Designing a minibinder for a ragweed germin-like protein

A phenylalanine presents its aromatic ring from a strand of the germin-like protein of Ambrosia artemisiifolia, in a site that mixes hydrophobic side chains with polar and charged ones. The prospective binder is an 89-residue miniprotein. All structures and binding outcomes here are computed predictions, with no assay behind them.

Target sequence: MARIDYAPGGLNPPHTHPRATEIVFVLEGELDVGFMTIENKLFSKTIMKGEIFTFPRGLIHFQINNGNVSATIIAAFNNQFPGTQRVVTAMFASSPTIEDVVLTKTFQVGTKEEKKVKSRLAPKNMSSSPSSFSSTIRPMRYSSLIIHYFFIFLNTLYVINF

Starting binder: MDPARFDEYGFEGFTKEELELLLKALREYIKKYEELLKEDPDNEYALDALRALREFRSDLEAYLKDPGGNGKFPEPPPYFRRRFRRRRR

The predicted pose of the binder on its target:
């Protein structure tokens, strides 16, 4: 079990746990949560103190605090090895990176915009300090097409604290 | 999932009041999923959720009944403590 704090605007960006189902419970505040089915159907809700939301195993999911106060969450997994893969990191910040032509064709954007995303998401030397993991979020707008297709996956500069 | 691994996630990091609030919510949501499954018995997402909620409730009930002599569980495996520890940014 983990206790997780979300500052106002705090985002846990779209990710998956390939080997576990995740349960979240709100101790304080409120949290907007959702997951995507394999049919690309979004199930989302605002959960408040005393409420539970379940993220099915392996599905893409996210949490965000759109409120004005901090939220305190309990998270639990039904596997000791859940795994975590952040979708935007896998697409734009892999090692080595995916070739530009794959990404520009996939997202139907110009190379300039695609390279800006790679540059902003490039791995930093974070050996012991999570200084860039502020949970305060201001959504960064990409092209309208990318935002509509990957509302959850793109234009996010926020990281969740480890 | 081994029920002991849920106990290893550090119930000791929470107050009794917090854990009792969680247990109340687990019981309520188990009932909600049981009702959903009466009308949609092949819902894989609800079946998975119900199984996970029941396992977690069972672990929490066991902890609240006997929190290890002094209110502490055995130390969880290091990777679970690191992965699920509270973080601030």
């Amino acid at each position: 079990m983990a206790r997780i704090d979300y500052a106002p605007g705090g985002l846990n960006p779209p990710h998956t746990h390939p080997r576990a189902t995740e349960i979240v419970f709100v101790l304080e505040g409120e949290l907007d949560v959702g997951f995507m089915t394999i049919e690309n159907k979004l199930f989302s809700k605002t959960i408040m103190k005393g409420e539970i939301f379940t993220f099915p195993r392996g599905l893409i999911h996210f949490q965000i605090n759109n409120g004005n106060v901090s939220a305190t969450i309990i998270a639990a997994f039904n596997n000791q090895f859940p795994g975590t893969q952040r979708v935007v990191t896998a697409m734009f910040a892999s090692s080595p990176t995916i070739e530009d032509v794959v990404l520009t064709k996939t997202f139907q954007v110009g190379t300039k915009e695609e390279k800006k995303v790679k540059s902003r998401l490039a791995p930093k030397n974070m050996s012991s300090s999570p200084s860039s993991f502020s949970s305060t979020i201001r959504p960064m707008r990409y092209s309208s097409l990318i935002i509509h297709y990957f509302f959850i996956f793109l234009n996010t500069l926020y990281v969740i604290n480890f | 999932m081994d029920p002991a691994r849920f106990d290893e996630y550090g119930f000791e990091g929470f107050t009794k009041e917090e854990l009792e609030l969680l247990l109340k919510a687990l019981r309520e949501y188990i009932k909600k999923y049981e009702e959903l499954l009466k009308e949609d018995p092949d819902n894989e997402y609800a079946l998975d959720a119900l199984r996970a909620l029941r396992e977690f409730r069972s672990d929490l009930e066991a902890y609240l009944k006997d929190p290890g002599g002094n209110g502490k569980f055995p130390e969880p495996p290091p990777y679970f403590r690191r992965r699920f520890r509270r973080r601030r940014r």

Each trial alters the baseline, meaning the best design so far. Residues belong to the binder unless marked as the target's.

Trial 1. Problem: Are D48E and E55G favourable changes for binding? Solution: Yes, the pair is predicted to be favourable and enters the baseline. In helix 2, E48 keeps the hydrogen bond to target T21 and also reaches target P56, plausibly through its extra methylene. G55 gives up only a faint contact with target N78. As the binder shifts, Y29 and Y45 gain hydrogen bonds to the target backbone. Neither change can be credited alone.

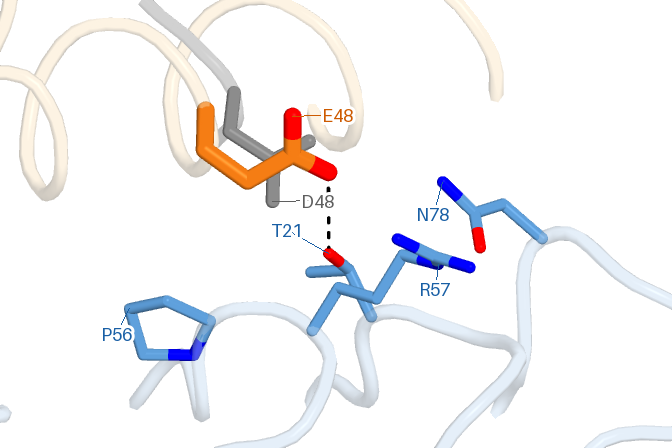
D48E, with the old side chain gray, the new one orange, and target T21, P56, R57 and N78 blue. Dashes in these pictures mark polar contacts in a single prediction; the text goes by what most predictions agree on, which may be fewer bonds.

Trial 2. Problem: Suppose Y29L and F56A are introduced. What happens to binding? Solution: It is predicted to weaken greatly, so the baseline stays. In helix 1, L29 still meets target I52 but loses the hydrogen bond to its backbone and the contact with target E51. In helix 2, F56 lies against target I23, A76, F77 and N78, whereas alanine only grazes I23. Removing both rings may explain why the binder sits differently.

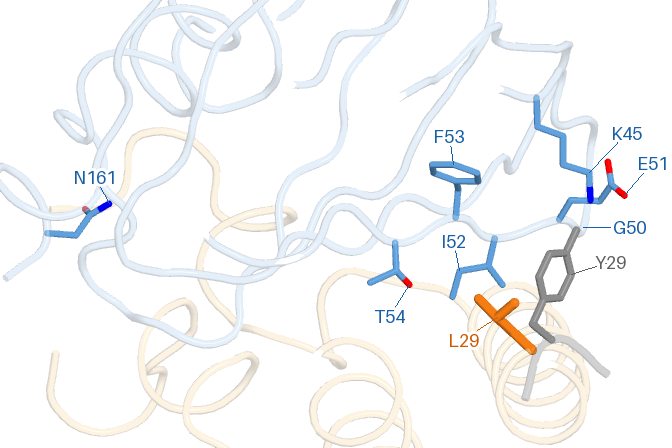
Y29L near target E51, I52 and F53.

Trial 3. Problem: Would you expect Y45F, F56Y and F84Q to help the binder engage? Solution: No, they are predicted to hinder it severely and are dropped. Lacking a hydroxyl, F45 in helix 2 loses the hydrogen bonds to target E39 and the backbone of target I38. Y56 gains one to the backbone of target F77, while Q84 loses light contacts with target R3, I4 and D5. The missing hydroxyl is a plausible cause, though it is not tested alone.

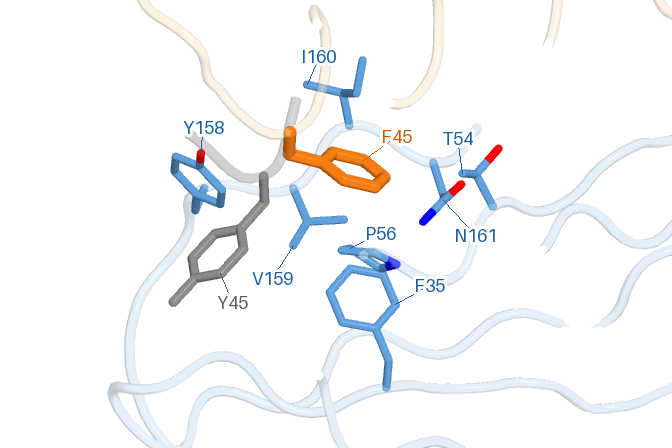
Y45F near target F35, T54 and P56.

Trial 4. Problem: Do F6Y and L21V favour binding? Solution: The prediction is neutral, and neither is kept. Loop residue 6 stays against target I4 but leaves target A2. In helix 1, valine meets target F25 as leucine does, suggesting that this contact does not need the longer side chain.

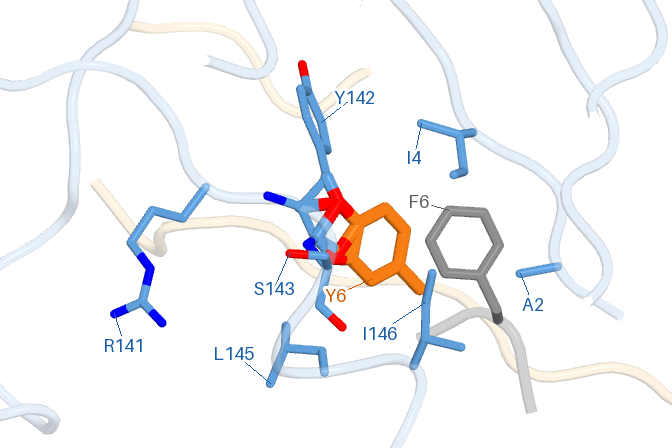
F6Y near target A2 and I4, with the old binder overlaid on the new pose.

Trial 5. Problem: What happens if the binder receives A4W, A25L and E48D? Solution: Modelled binding becomes far weaker, and the baseline stands. Loop residue W4 gains only glancing contacts. In helix 1, L25 exchanges target F25 for target G50, while D48 keeps its hydrogen bond but no longer nestles against target T21 and P56. The binder docks differently, perhaps because leucine crowds a spot where alanine fits.

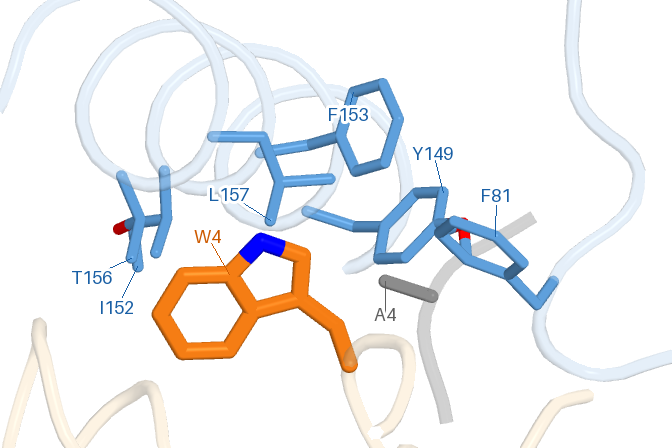
A4W near target F81 and Y149, with the old binder overlaid on the new pose.

Trial 6. Problem: Should L22Q, F56V and F84W help engagement? Solution: No, predicted engagement seems unaffected, and none is retained. In helix 1, Q22 keeps target F25 and trades target M1 for I74. W84 makes no lasting contact. V56 still covers target I23 and A76, so a smaller hydrophobic group may suffice there, although new contacts from E48 and A52 could be compensating.

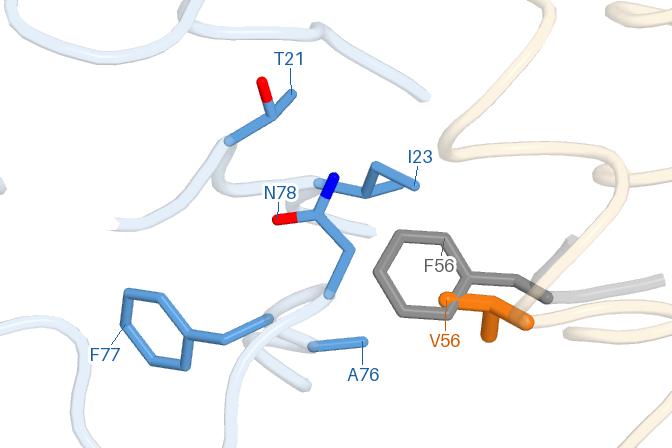
F56V near target I23, A76, F77 and N78.

Trial 7. Problem: Is the combination of F14W and A49I favourable? Solution: It is computed to be neither favourable nor harmful, and is set aside. Loop residue W14 adds target A2 and L27 to its neighbours, and I49 in helix 2 adds target P56. However, Y45, E48 and L53 each lose a contact, which may cancel the gains from added bulk.

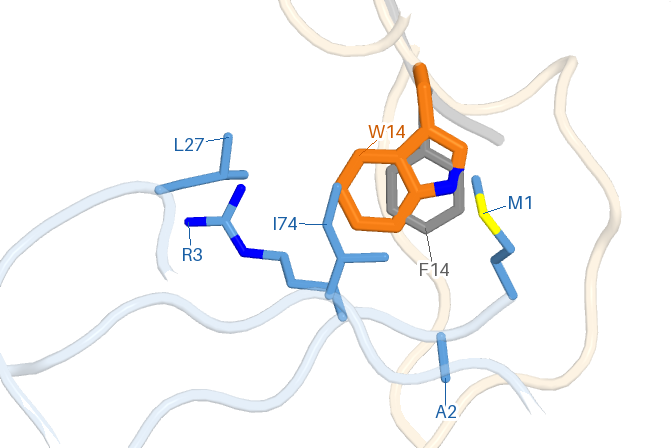
F14W near target M1, A2, R3, L27 and I74.

Trial 8. Problem: Suppose Y29F is made alone. How does binding respond? Solution: It is predicted to weaken, so tyrosine stays. Phenylalanine still touches target I52 and exchanges target E51 for F53, but cannot hydrogen-bond to the I52 backbone. Since only the hydroxyl is removed, that bond probably helps position helix 1.

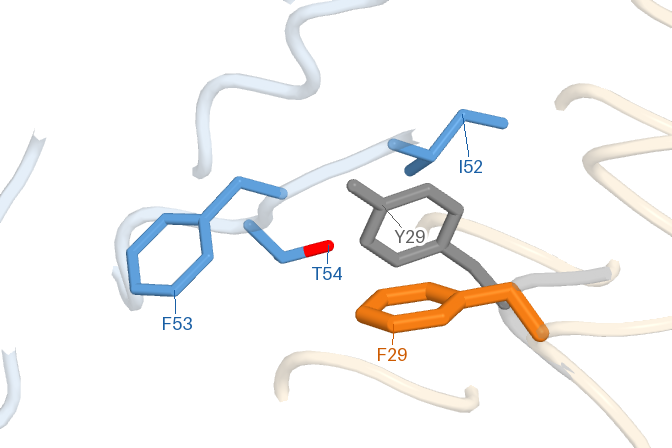
Y29F near target I52, F53 and T54, with the old binder overlaid on the new pose.

Trial 9. Problem: Would you expect E18L, Y29L and Y33W to help? Solution: No, these helix 1 changes greatly hinder modelled engagement and are discarded. L18 still rests on target L27 but has no charge for the salt bridge with target R3. L29 again loses its bond to the target backbone, and W33, like tyrosine, merely brushes target T54. The two polar losses probably outweigh gains elsewhere, including a salt bridge from E48 to target R57.

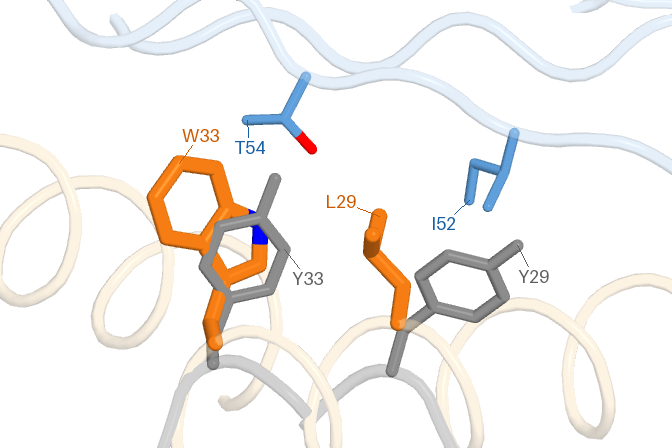
Y29L and Y33W near target I52 and T54, with the old binder overlaid on the new pose.

Trial 10. Problem: Is G10E a favourable change? Solution: It is predicted to be neutral and is not adopted. The loop glycine only skims target M1, and glutamate finds no steady partner, so the position appears to contribute little.

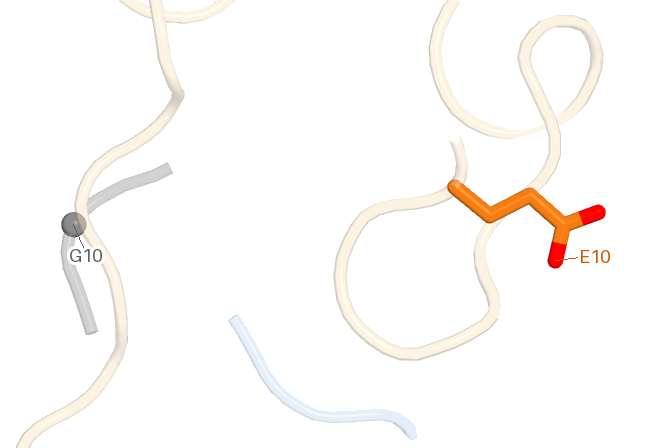
G10E, with the old binder overlaid on the new pose and no target residue close enough to draw.

Trial 11. Problem: What would A25V, L36Q and R83K do to binding? Solution: They weaken it in the prediction, leaving the baseline as it is. Positions 36 and 83 have no stable target contact before or after. V25 still meets target F25 and I52, yet the binder adopts a different placement. As with leucine in trial 5, extra bulk at 25 is the suspect, though neither trial isolates it.

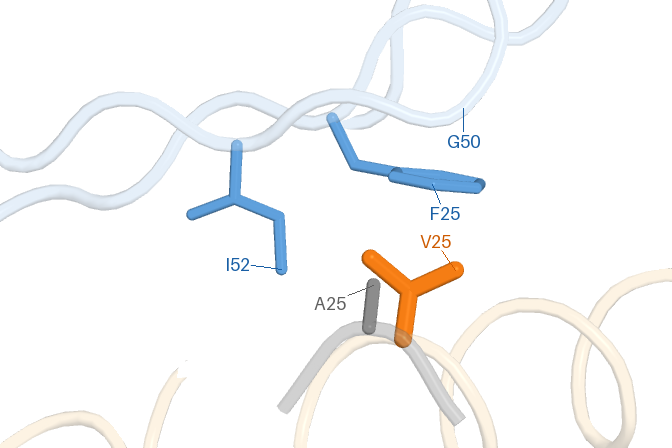
A25V near target F25, G50 and I52.

Trial 12. Problem: Should Y29F, K32L and F56H help the binder engage? Solution: No, they are expected to hinder it and are not kept. F29 loses the hydrogen bond to target I52, L32 loses a marginal contact with target N161, and H56 keeps target I23, A76 and F77 but leaves N78. Given trial 8, Y29F alone could account for the decline.

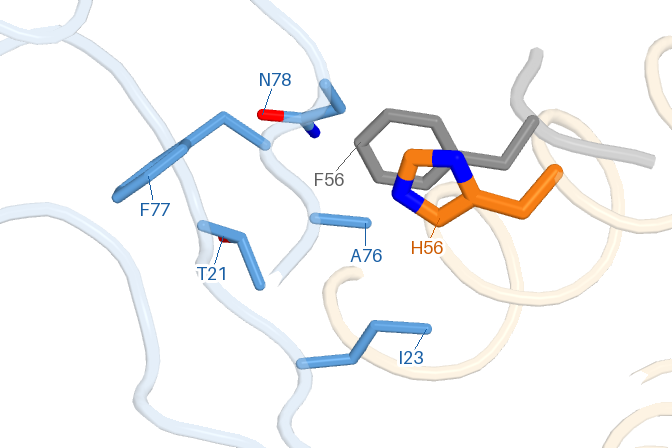
F56H near target I23, A76, F77 and N78.

Trial 13. Problem: Is L21A favourable for binding? Solution: Yes, the prediction is favourable, and A21 joins the baseline. Both side chains contact target F25, so the contacts do not explain the gain. Alanine may let helix 1 settle more comfortably against the ring than leucine or the branched valine of trial 4.

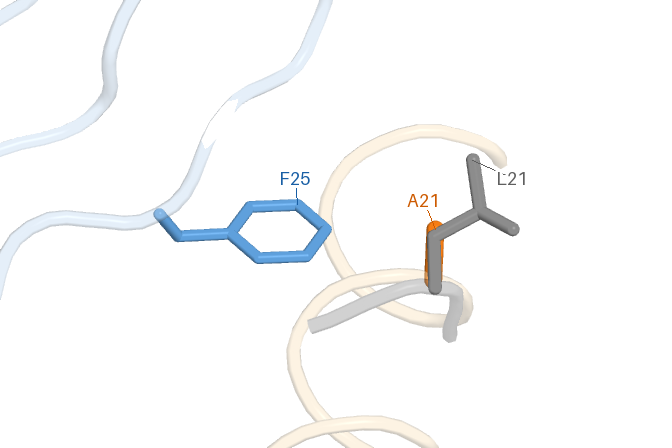
L21A beside target F25.

Trial 14. Problem: Suppose D2F and L26G are introduced. What follows? Solution: Computed binding weakens, and both are dropped. Loop residue 2 loses a faint contact with target A7. In helix 1, L26 presses against target I52, which glycine scarcely reaches. Lost hydrophobic contact and glycine's tendency to loosen helices are both plausible causes.

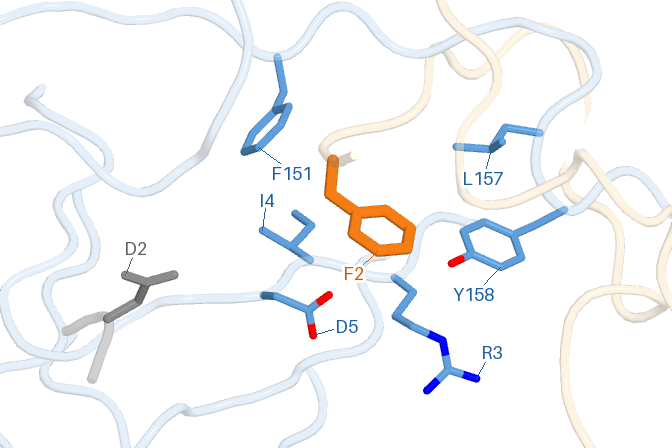
D2F near target R3, I4 and D5, with the old binder overlaid on the new pose.

Trial 15. Problem: Would you expect E8G, A49S and A62R to help engagement? Solution: Yes, they are predicted to help, and all are kept. S49 preserves alanine's contact with target T54 and adds a hydrogen bond to it. Y45 also rearranges, leaving target T37, E39 and L59 for target F35 and T54. Neither G8 nor R62 touches the target steadily, making serine the likeliest contributor, though this is unproven.

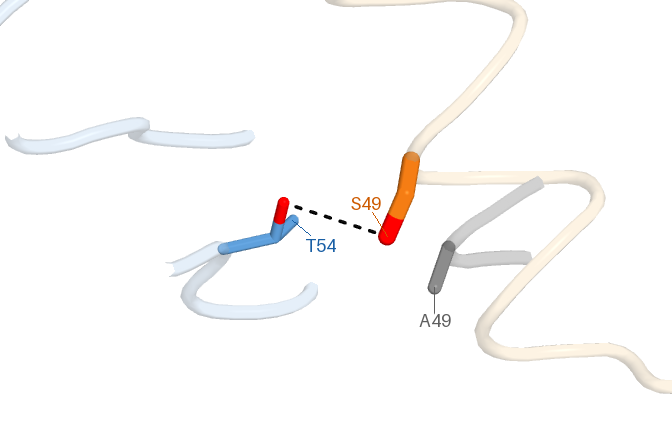
A49S beside target T54.

The best design comes from trial 15 and carries E8G, L21A, D48E, A49S, E55G and A62R. Its predicted binding is far better than the starting binder's, and its interface is modelled with confidence.

Final binder: MDPARFDGYGFEGFTKEELEALLKALREYIKKYEELLKEDPDNEYALESLRALRGFRSDLERYLKDPGGNGKFPEPPPYFRRRFRRRRR

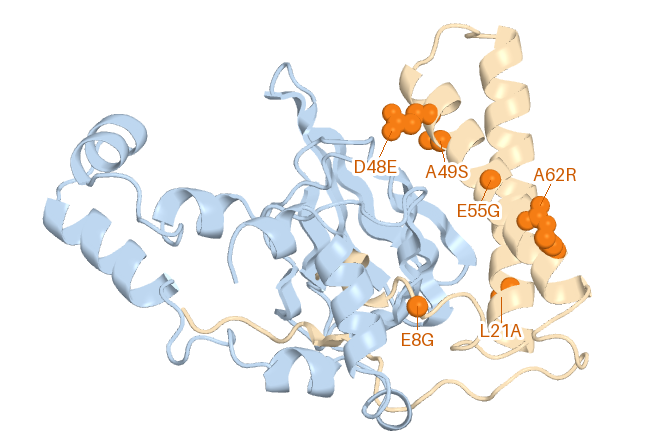
The final complex, with the target pale blue, the binder pale orange, and side chains that differ from the start as orange spheres.

What does this target want? Along helix 1, the predictions favour alanines at 21 and 25 against target F25, leucine at 26 against target I52, and tyrosine at 29 to bond with the I52 backbone. Acidic E18 pairs with target R3, which aromatic F14 also contacts.

Along helix 2, they favour hydrogen-bonding side chains: Y45 and S49 at target T54, and E48 at target T21. A hydrophobic group at 56 covers target I23 and A76. In the final model, R82 and F84 also pair backbone to backbone with the target stretch from R3 to A7.

The predictions argue against removing the hydroxyl at 29. Less certainly, because the changes come in groups, they discourage bulk at 25, glycine at 26, alanine at 56, and loss of the charge at 18 or the hydroxyl at 45.